Side-chain changes in a minibinder designed against a Brevibacterium PKD domain-containing protein

Target sequence: MTNRRTAFWADASVRYIDLTLFDIPVRVRATPVAYAWDFGDGTTERTTSPGSRPRSVQDARIHHTYSEPGIVTVTLTTYYAGMYSVDGGPWLTIPGQAAVPSAPLELEVFRYHRFLVEEDCLDSPDSPDCSAPEG

Starting binder sequence: NTIREALKVFAYMVFFRYFKKSPKGEPFDFDPSLLDGFSPEELAEIERQLDAAIESDPELRALFAELAEDDDE

Predicted structure:
Amino acid sequence: MTNRRTAFWADASVRYIDLTLFDIPVRVRATPVAYAWDFGDGTTERTTSPGSRPRSVQDARIHHTYSEPGIVTVTLTTYYAGMYSVDGGPWLTIPGQAAVPSAPLELEVFRYHRFLVEEDCLDSPDSPDCSAPEG
Amino acid sequence: NTIREALKVFAYMVFFRYFKKSPKGEPFDFDPSLLDGFSPEELAEIERQLDAAIESDPELRALFAELAEDDDE
């Protein structure tokens, strides 16, 4: 919707991989540490928080407002930092980061937002969102 | 120590292969000087053992097959 927030959030799961080399166990830990958002309208944003699914778009930690109607393609790139442990030993840093792009998400942005608030109540008069705009 | 350095290279290969696939197995984003102490045959052996470890664990096979799917597309 134009002139309204669209909420975004990412998976922030820490991942572990356990393998052996020469019968010695090696554990690798991958932690998401940064997120690069491409909102598809020429706007990008980098965050260190994955956000969370909000109860409403007013509460969204990560959000974007589109100014033009149409279809946009949203892409998230998640940056992972790695550490490893040999044979149950201390965690050691893997230098660098792995940049993992998401599958593209196509979003349709509608123009009707300001006008449709009133028309949505006509189409769905029982909707909980049809509270009187008194204030 | 050669074994200590081999385990380090192994861990690096695990991390960067798991998360970022090179279309042609290009070097991952780590310090390439770590590889200078190893012959191509030694590096191939470390890689073979990584492949074998992935194949022996159904969870790892599934995870790396998911990432390999992106390479095959």

The site on this PKD domain-containing protein is a largely nonpolar surface formed mostly by strands. The first helix of the 73-residue minibinder lies across it, from the target's Phe22 and Ile24, over Leu19 and Val28, to Tyr80 and Val100, with the charged Arg15 to one side. All structures and outcomes here come from a predictive model and may not hold for real molecules. Each variant is compared with the running best, initially the starting design.

1. S22R/K24G/G25A is predicted to stabilize the complex greatly and becomes the running best. This binder loop previously made no steady contact. Now Arg22 lies against the target's Val100 and hydrogen-bonds to the Pro101 backbone, Ala25 also meets Val100, and Gly24 grazes Ala99 and Pro101. The binder's Glu26 gains a backbone hydrogen bond with target Ala99. Anchoring the loop apparently outweighs lost contacts at binder Tyr12 and Phe16, though no single change can take the credit.

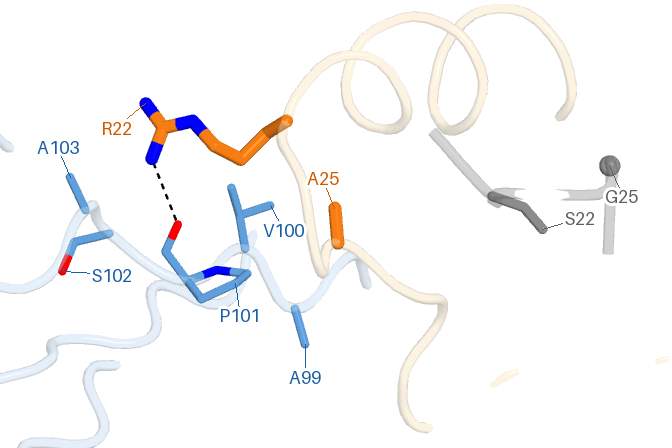
S22R and G25A near target Ala99, Val100 and Pro101, with the old binder laid onto the new pose; old side chains are gray, new ones orange and target residues blue. Dashes in these pictures mark polar contacts in a single prediction; only those that persist from model to model count as bonds in the text.

2. With F10T/I54V, predicted binding is much weaker, and the model cannot place the binder reliably. The binder's Phe10 had covered target Leu19, Thr20, Leu21 and Val26, whereas Ile54 only brushed Leu19. Losing the broad ring to a small, polar threonine is the likelier cause, although the changes are not separated.

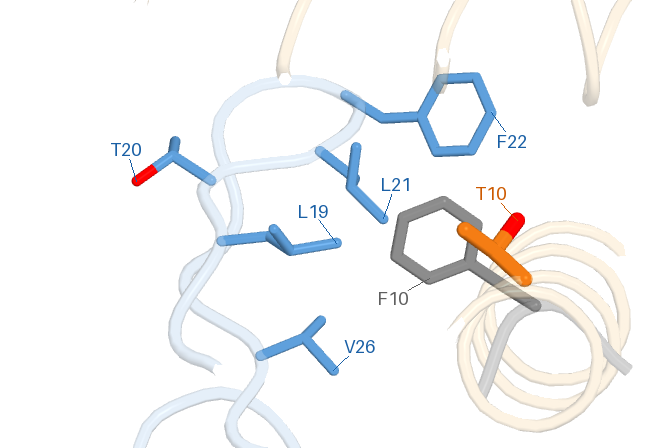
F10T among target Leu19, Thr20, Leu21 and Val26.

3. Predicted affinity is lower for K8Q/A25G. Binder Gln8 keeps the lysine's contact with target Tyr84 but loses Pro95. Without a methyl group, Gly25 leaves target Val100 and only skims Ala99 and Pro101, and the hydrogen bond from binder Arg22 to Pro101 disappears. A looser loop could account for the loss.

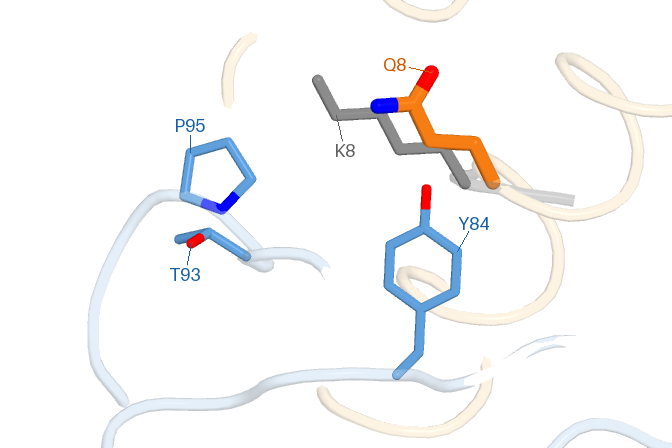
K8Q beside target Tyr84, Thr93 and Pro95.

4. L7G/F19P/A53L is predicted to be very harmful, leaving no trustworthy pose. Binder Leu7 had rested on target Leu21, Ile24 and Val86, and Phe19 on Ala30, Tyr80, Ala98 and Val100; Ala53 was marginal. Glycine and proline remove much of that nonpolar surface and both tend to disrupt helices, so packing and fold may suffer together.

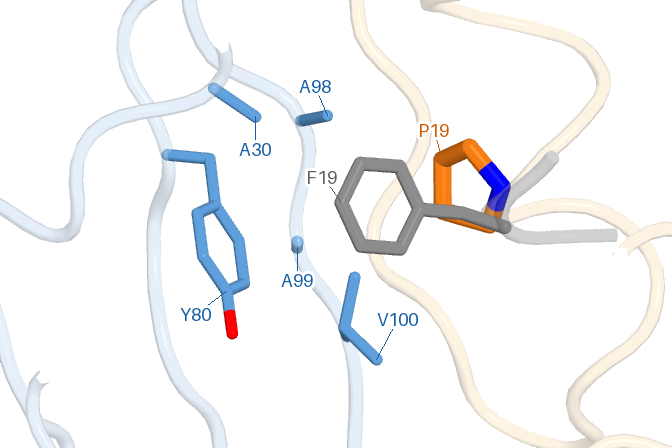
F19P near target Ala30, Tyr80, Ala98 and Val100.

5. K8F leaves predicted affinity essentially unchanged and is not carried forward. The ring meets the same target residues as the lysine did, Tyr84 and Pro95, while binder Tyr12 loses touch with target Ile94. The lysine's hydrocarbon stem seems to supply all the packing this position needs.

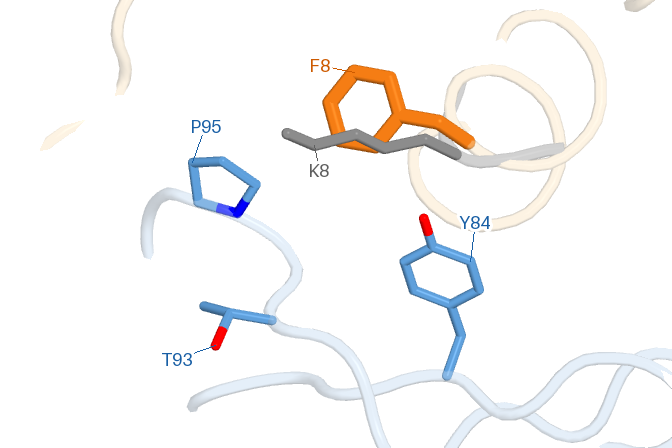
K8F beside target Tyr84, Thr93 and Pro95.

6. G24K/A25S is predicted to destabilize the complex severely. Neither new binder residue holds a steady contact, and Arg22 loses both its contact with target Val100 and its hydrogen bond to Pro101. Glycine may permit a backbone turn that lysine disfavors, and serine is less suited than alanine to a valine neighbor. Either could release the loop.

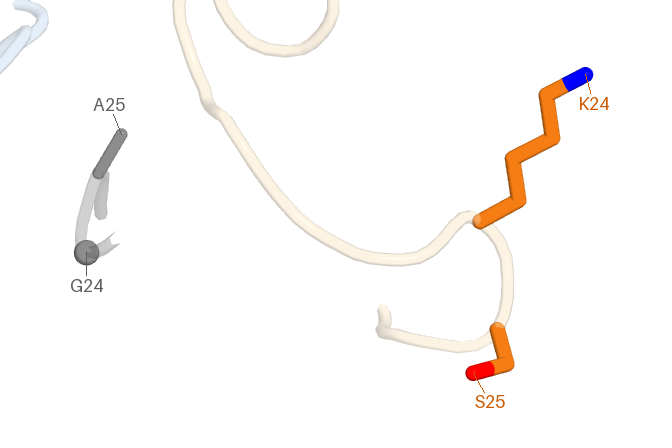
G24K and A25S, with the old binder laid onto the new pose and no target residue near enough to draw.

7. For L34I/L50E, predicted binding is weaker. Binder Ile34 sits more firmly on target Pro95 than the leucine did, but Glu50 gives up a faint contact with target Leu19. These small differences explain little. A charge at position 50 might disturb the binder's own hydrophobic core.

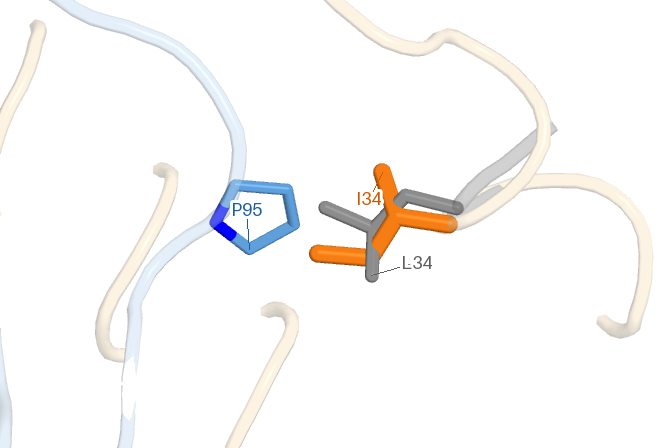
L34I next to target Pro95.

8. F19Q/F30M/Q49L brings a steep fall in predicted affinity, and the binding mode becomes uncertain. A polar amide replaces the binder's Phe19 ring in the nonpolar patch around target Tyr80, a plausible source of the damage. However, binder Gln49 had lain against target Leu21 and Phe22, and Phe30 had grazed Gly96, so those changes may contribute.

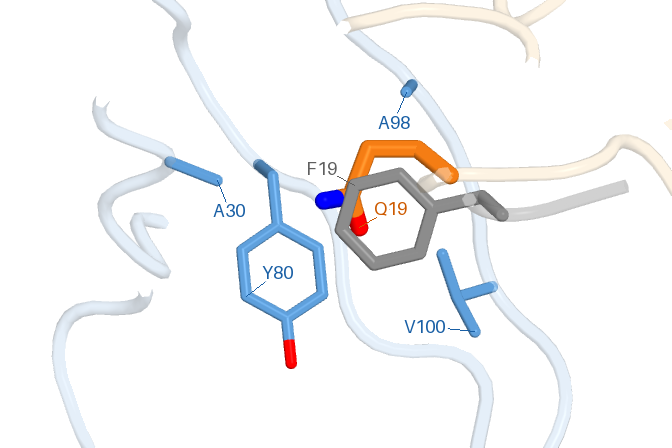
F19Q facing target Ala30, Tyr80, Ala98 and Val100.

9. F19I alone is predicted to be highly harmful, with no dependable placement of the binder. Isoleucine is also hydrophobic, so that property is evidently insufficient. The patch formed by target Ala30, Tyr80, Ala98 and Val100 probably needs the reach and flat face of phenylalanine, which isoleucine, glutamine and proline all lack.

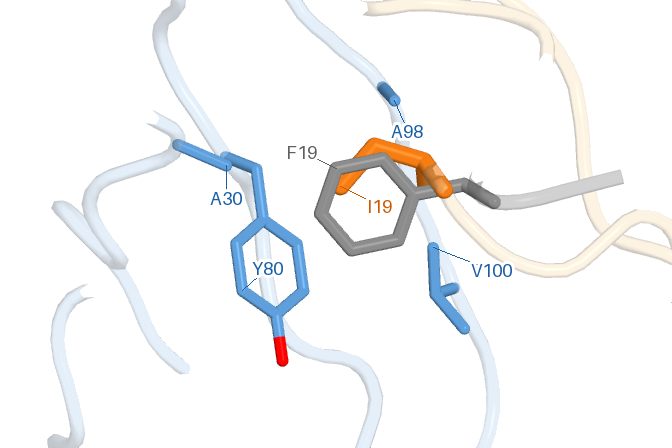
F19I facing target Ala30, Tyr80, Ala98 and Val100.

10. Y18E is predicted to destabilize the complex strongly, and no credible pose emerges. Binder Tyr18 had hydrogen-bonded to target Arg15 while lying against both it and Ile17. Glutamate could in principle pair with the arginine, but it is shorter and offers isoleucine little nonpolar surface. The ring appears to matter more than a complementary charge.

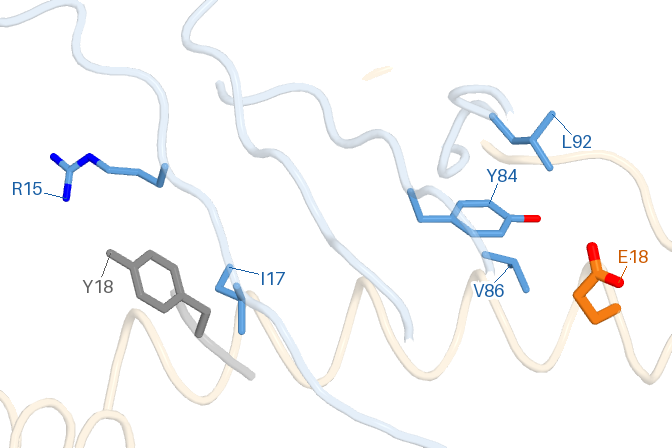
Y18E near target Arg15 and Ile17, with the variant laid onto the earlier design's pose.

11. Predicted binding is far weaker with R22Q/P23E/L63N, and the binder shifts on the target. Its Gln22 retains only a light touch on target Val100, without the hydrogen bond to Pro101, which Glu23 skims as the proline did. Asn63 trades contact with target Ile17 for a backbone hydrogen bond with Asp11. Binder Tyr18 loses its bond to Arg15, and Phe10 slips off Thr20 and Val26. New contacts elsewhere apparently cannot repay these losses.

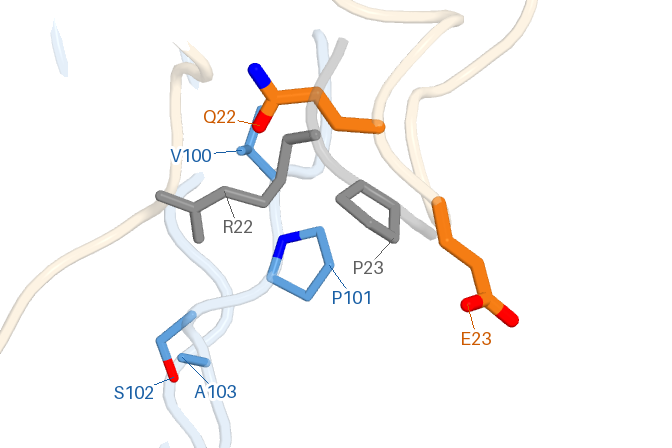
R22Q and P23E beside target Val100, Pro101 and Ser102.

12. I3Y/K8R is predicted to be harmless but brings no gain, so the running best stands. Binder Tyr3 adds target Ile24 to the existing Phe22 contact, while Arg8 keeps Tyr84 and loses Pro95. Binder Phe10 also leaves target Thr20. Both changed positions seem tolerant, unless opposing effects cancel.

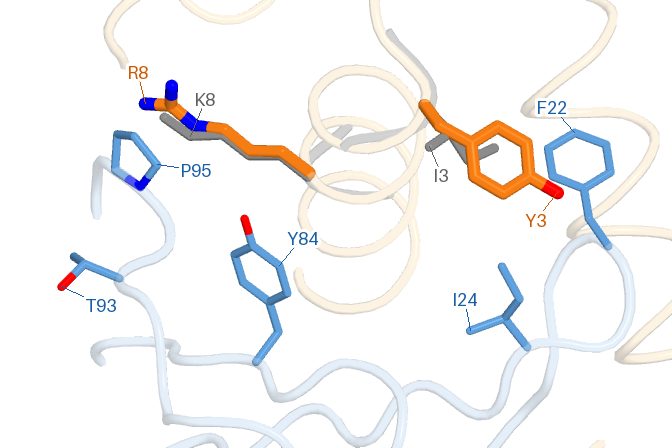
I3Y and K8R with target Phe22, Ile24, Tyr84 and Pro95.

13. F10R/V14E/I54F lowers predicted affinity sharply and leaves the pose unresolved. Binder Phe10 and Val14 had together covered target Ile17, Leu19, Leu21, Val26 and Val28. Burying charges there would mean stripping them of water with no target countercharge in the patch. The added bulk at binder position 54 may also interfere.

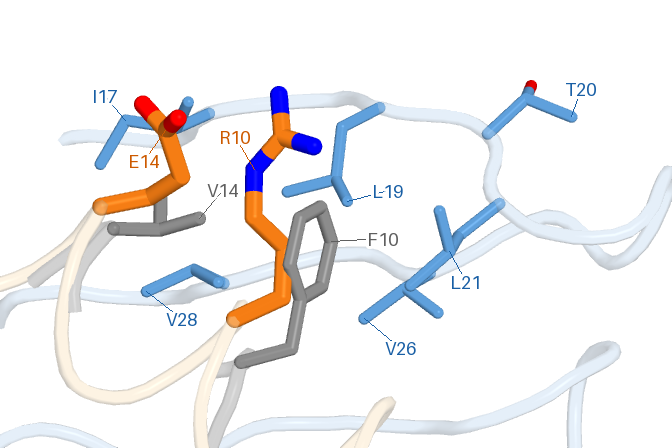
F10R and V14E over target Ile17, Leu19, Leu21, Val26 and Val28.

14. F10T/A11L/E26D is predicted to do great harm, and the model settles on no reliable arrangement. The binder again loses its Phe10 ring, and leucine may crowd the space where Ala11 met target Tyr84 and Ile94. Binder Glu26 had bonded to target Ala99 through its backbone, which aspartate could in principle still do.

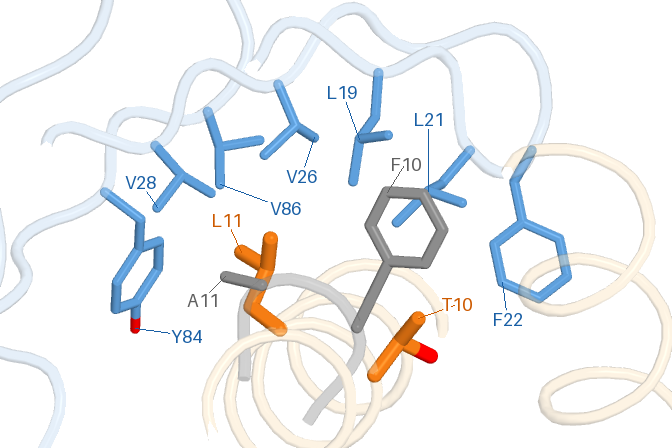
F10T and A11L among target Leu19, Leu21, Val26 and Tyr84.

15. With A25G alone, predicted binding is much weaker and the pose is in doubt. The binder loses the methyl group that met target Val100, and its loop gains a second consecutive glycine, probably making it costlier to order. Why the same change was less damaging alongside K8Q in variant 3 is unclear from the contacts.

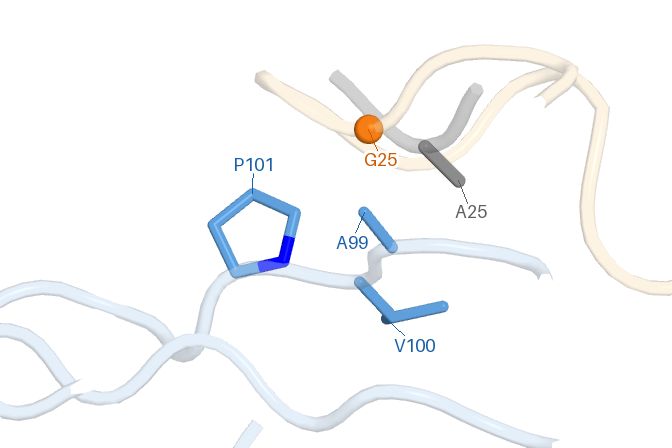
A25G beside target Ala99, Val100 and Pro101.

16. F28I/L35Y is predicted to be helpful and becomes the running best. Binder Ile28 preserves the contacts with target Tyr79 and Gln97, including the backbone hydrogen bond to Gln97, and adds Ala99. Its branched side chain favors strand geometry and may steady this pairing. Tyr35, like the leucine before it, has no steady target contact, but could act through the fold. Binder Ile3 gains target Ile24, while Ala25 loses Val100, suggesting that the alanine's value lies partly in shaping the loop.

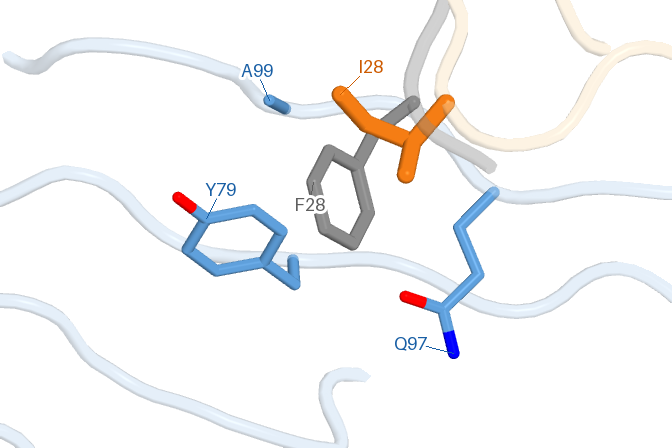
F28I against target Tyr79, Gln97 and Ala99.

17. F10K/Q49K is predicted to destabilize the complex markedly, leaving the binder without a convincing position. Lysines replace binder Phe10 and Gln49, which both lay against target Leu21. This nonpolar region probably accommodates charge poorly. Every replacement of Phe10 so far has fared badly, though always in company with other changes.

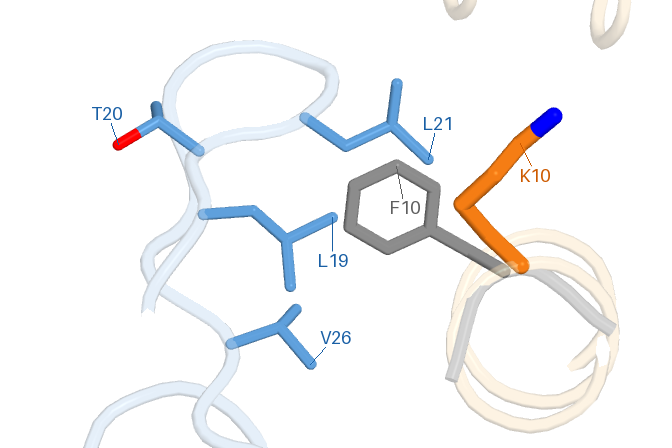
F10K among target Leu19, Thr20, Leu21 and Val26.

18. Predicted affinity drops with A6M/D72R. Binder Met6 reaches target Phe22, where the alanine only brushed Leu21; position 72 makes no steady contact before or after. The binder's Ile3, Lys8 and Ala11 lose target Ile24, Pro95 and Ile94, respectively, while Tyr12 and Ala25 gain contacts. The larger side chain may nudge the first helix, but this mixed exchange gives no clear explanation.

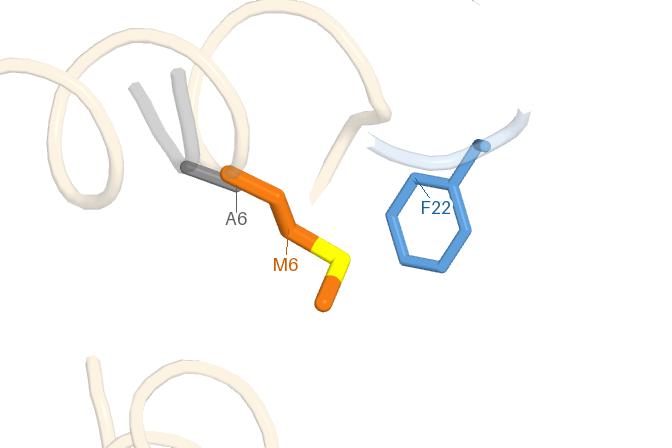
A6M next to target Phe22.

19. A53Q yields stronger predicted binding and is kept. The binder's alanine scarcely reached target Leu19 and Thr20. Glutamine lies against both and hydrogen-bonds to the side chain and backbone of Thr20, so its length and amide seem well matched to this polar spot amid nonpolar residues. Binder Tyr12 and Leu34 also gain contact with target Pro95, and Phe16 with Gln97.

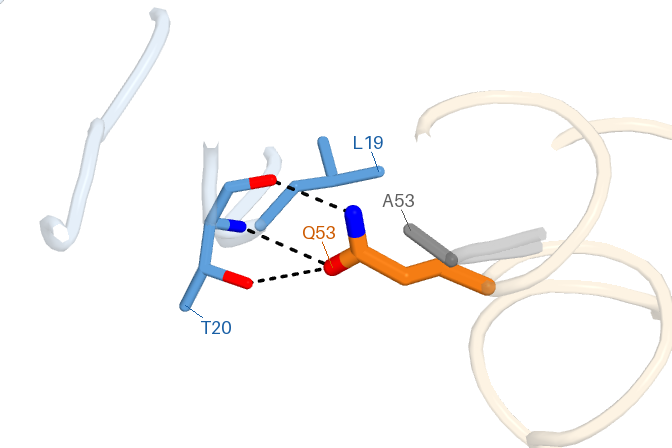
A53Q against target Leu19 and Thr20.

The best design overall is variant 19, which carries S22R/K24G/G25A/F28I/L35Y/A53Q. Its modelled interface is confident, and its predicted affinity is far higher than that of the starting design.

Final binder sequence: NTIREALKVFAYMVFFRYFKKRPGAEPIDFDPSLYDGFSPEELAEIERQLDAQIESDPELRALFAELAEDDDE

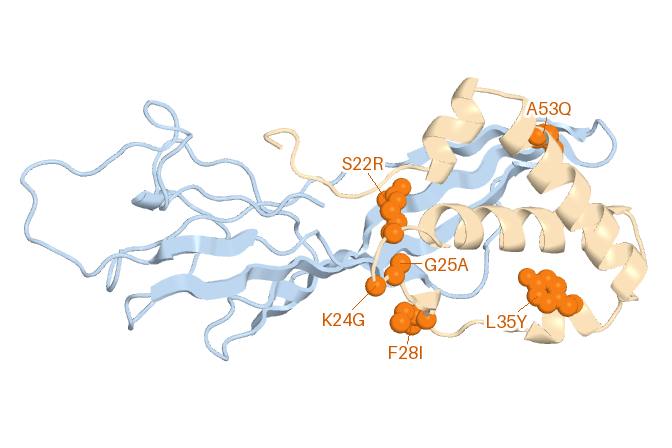
The whole final complex, with the target pale blue, the binder pale orange and side chains that differ from the start as orange spheres.

The predictions favor a binder whose first helix presents a continuous hydrophobic face. Its Leu7, Phe10 and Val14 cover the target's Leu19, Leu21, Val26 and neighboring residues, while Phe15 and Phe19 fill the region around Ala30, Tyr80 and Ala98. Single changes argue most directly for phenylalanine at binder position 19 and for tyrosine at 18, against target Arg15 and Ile17. Binder positions 3 and 8 appear more permissive.

Around this core, the predictions favor a binder loop of Arg22, Gly24 and Ala25 near target Val100, leading into a short strand whose Glu26 and Ile28 pair through their backbones with target Ala99 and Gln97. On the other flank, glutamine at binder position 53 supplies hydrogen bonds to target Thr20. The changes to avoid are charged or small polar residues in the hydrophobic face, glycine or proline in place of the first helix's anchors, and substitutions that loosen the loop, especially glycine at position 25.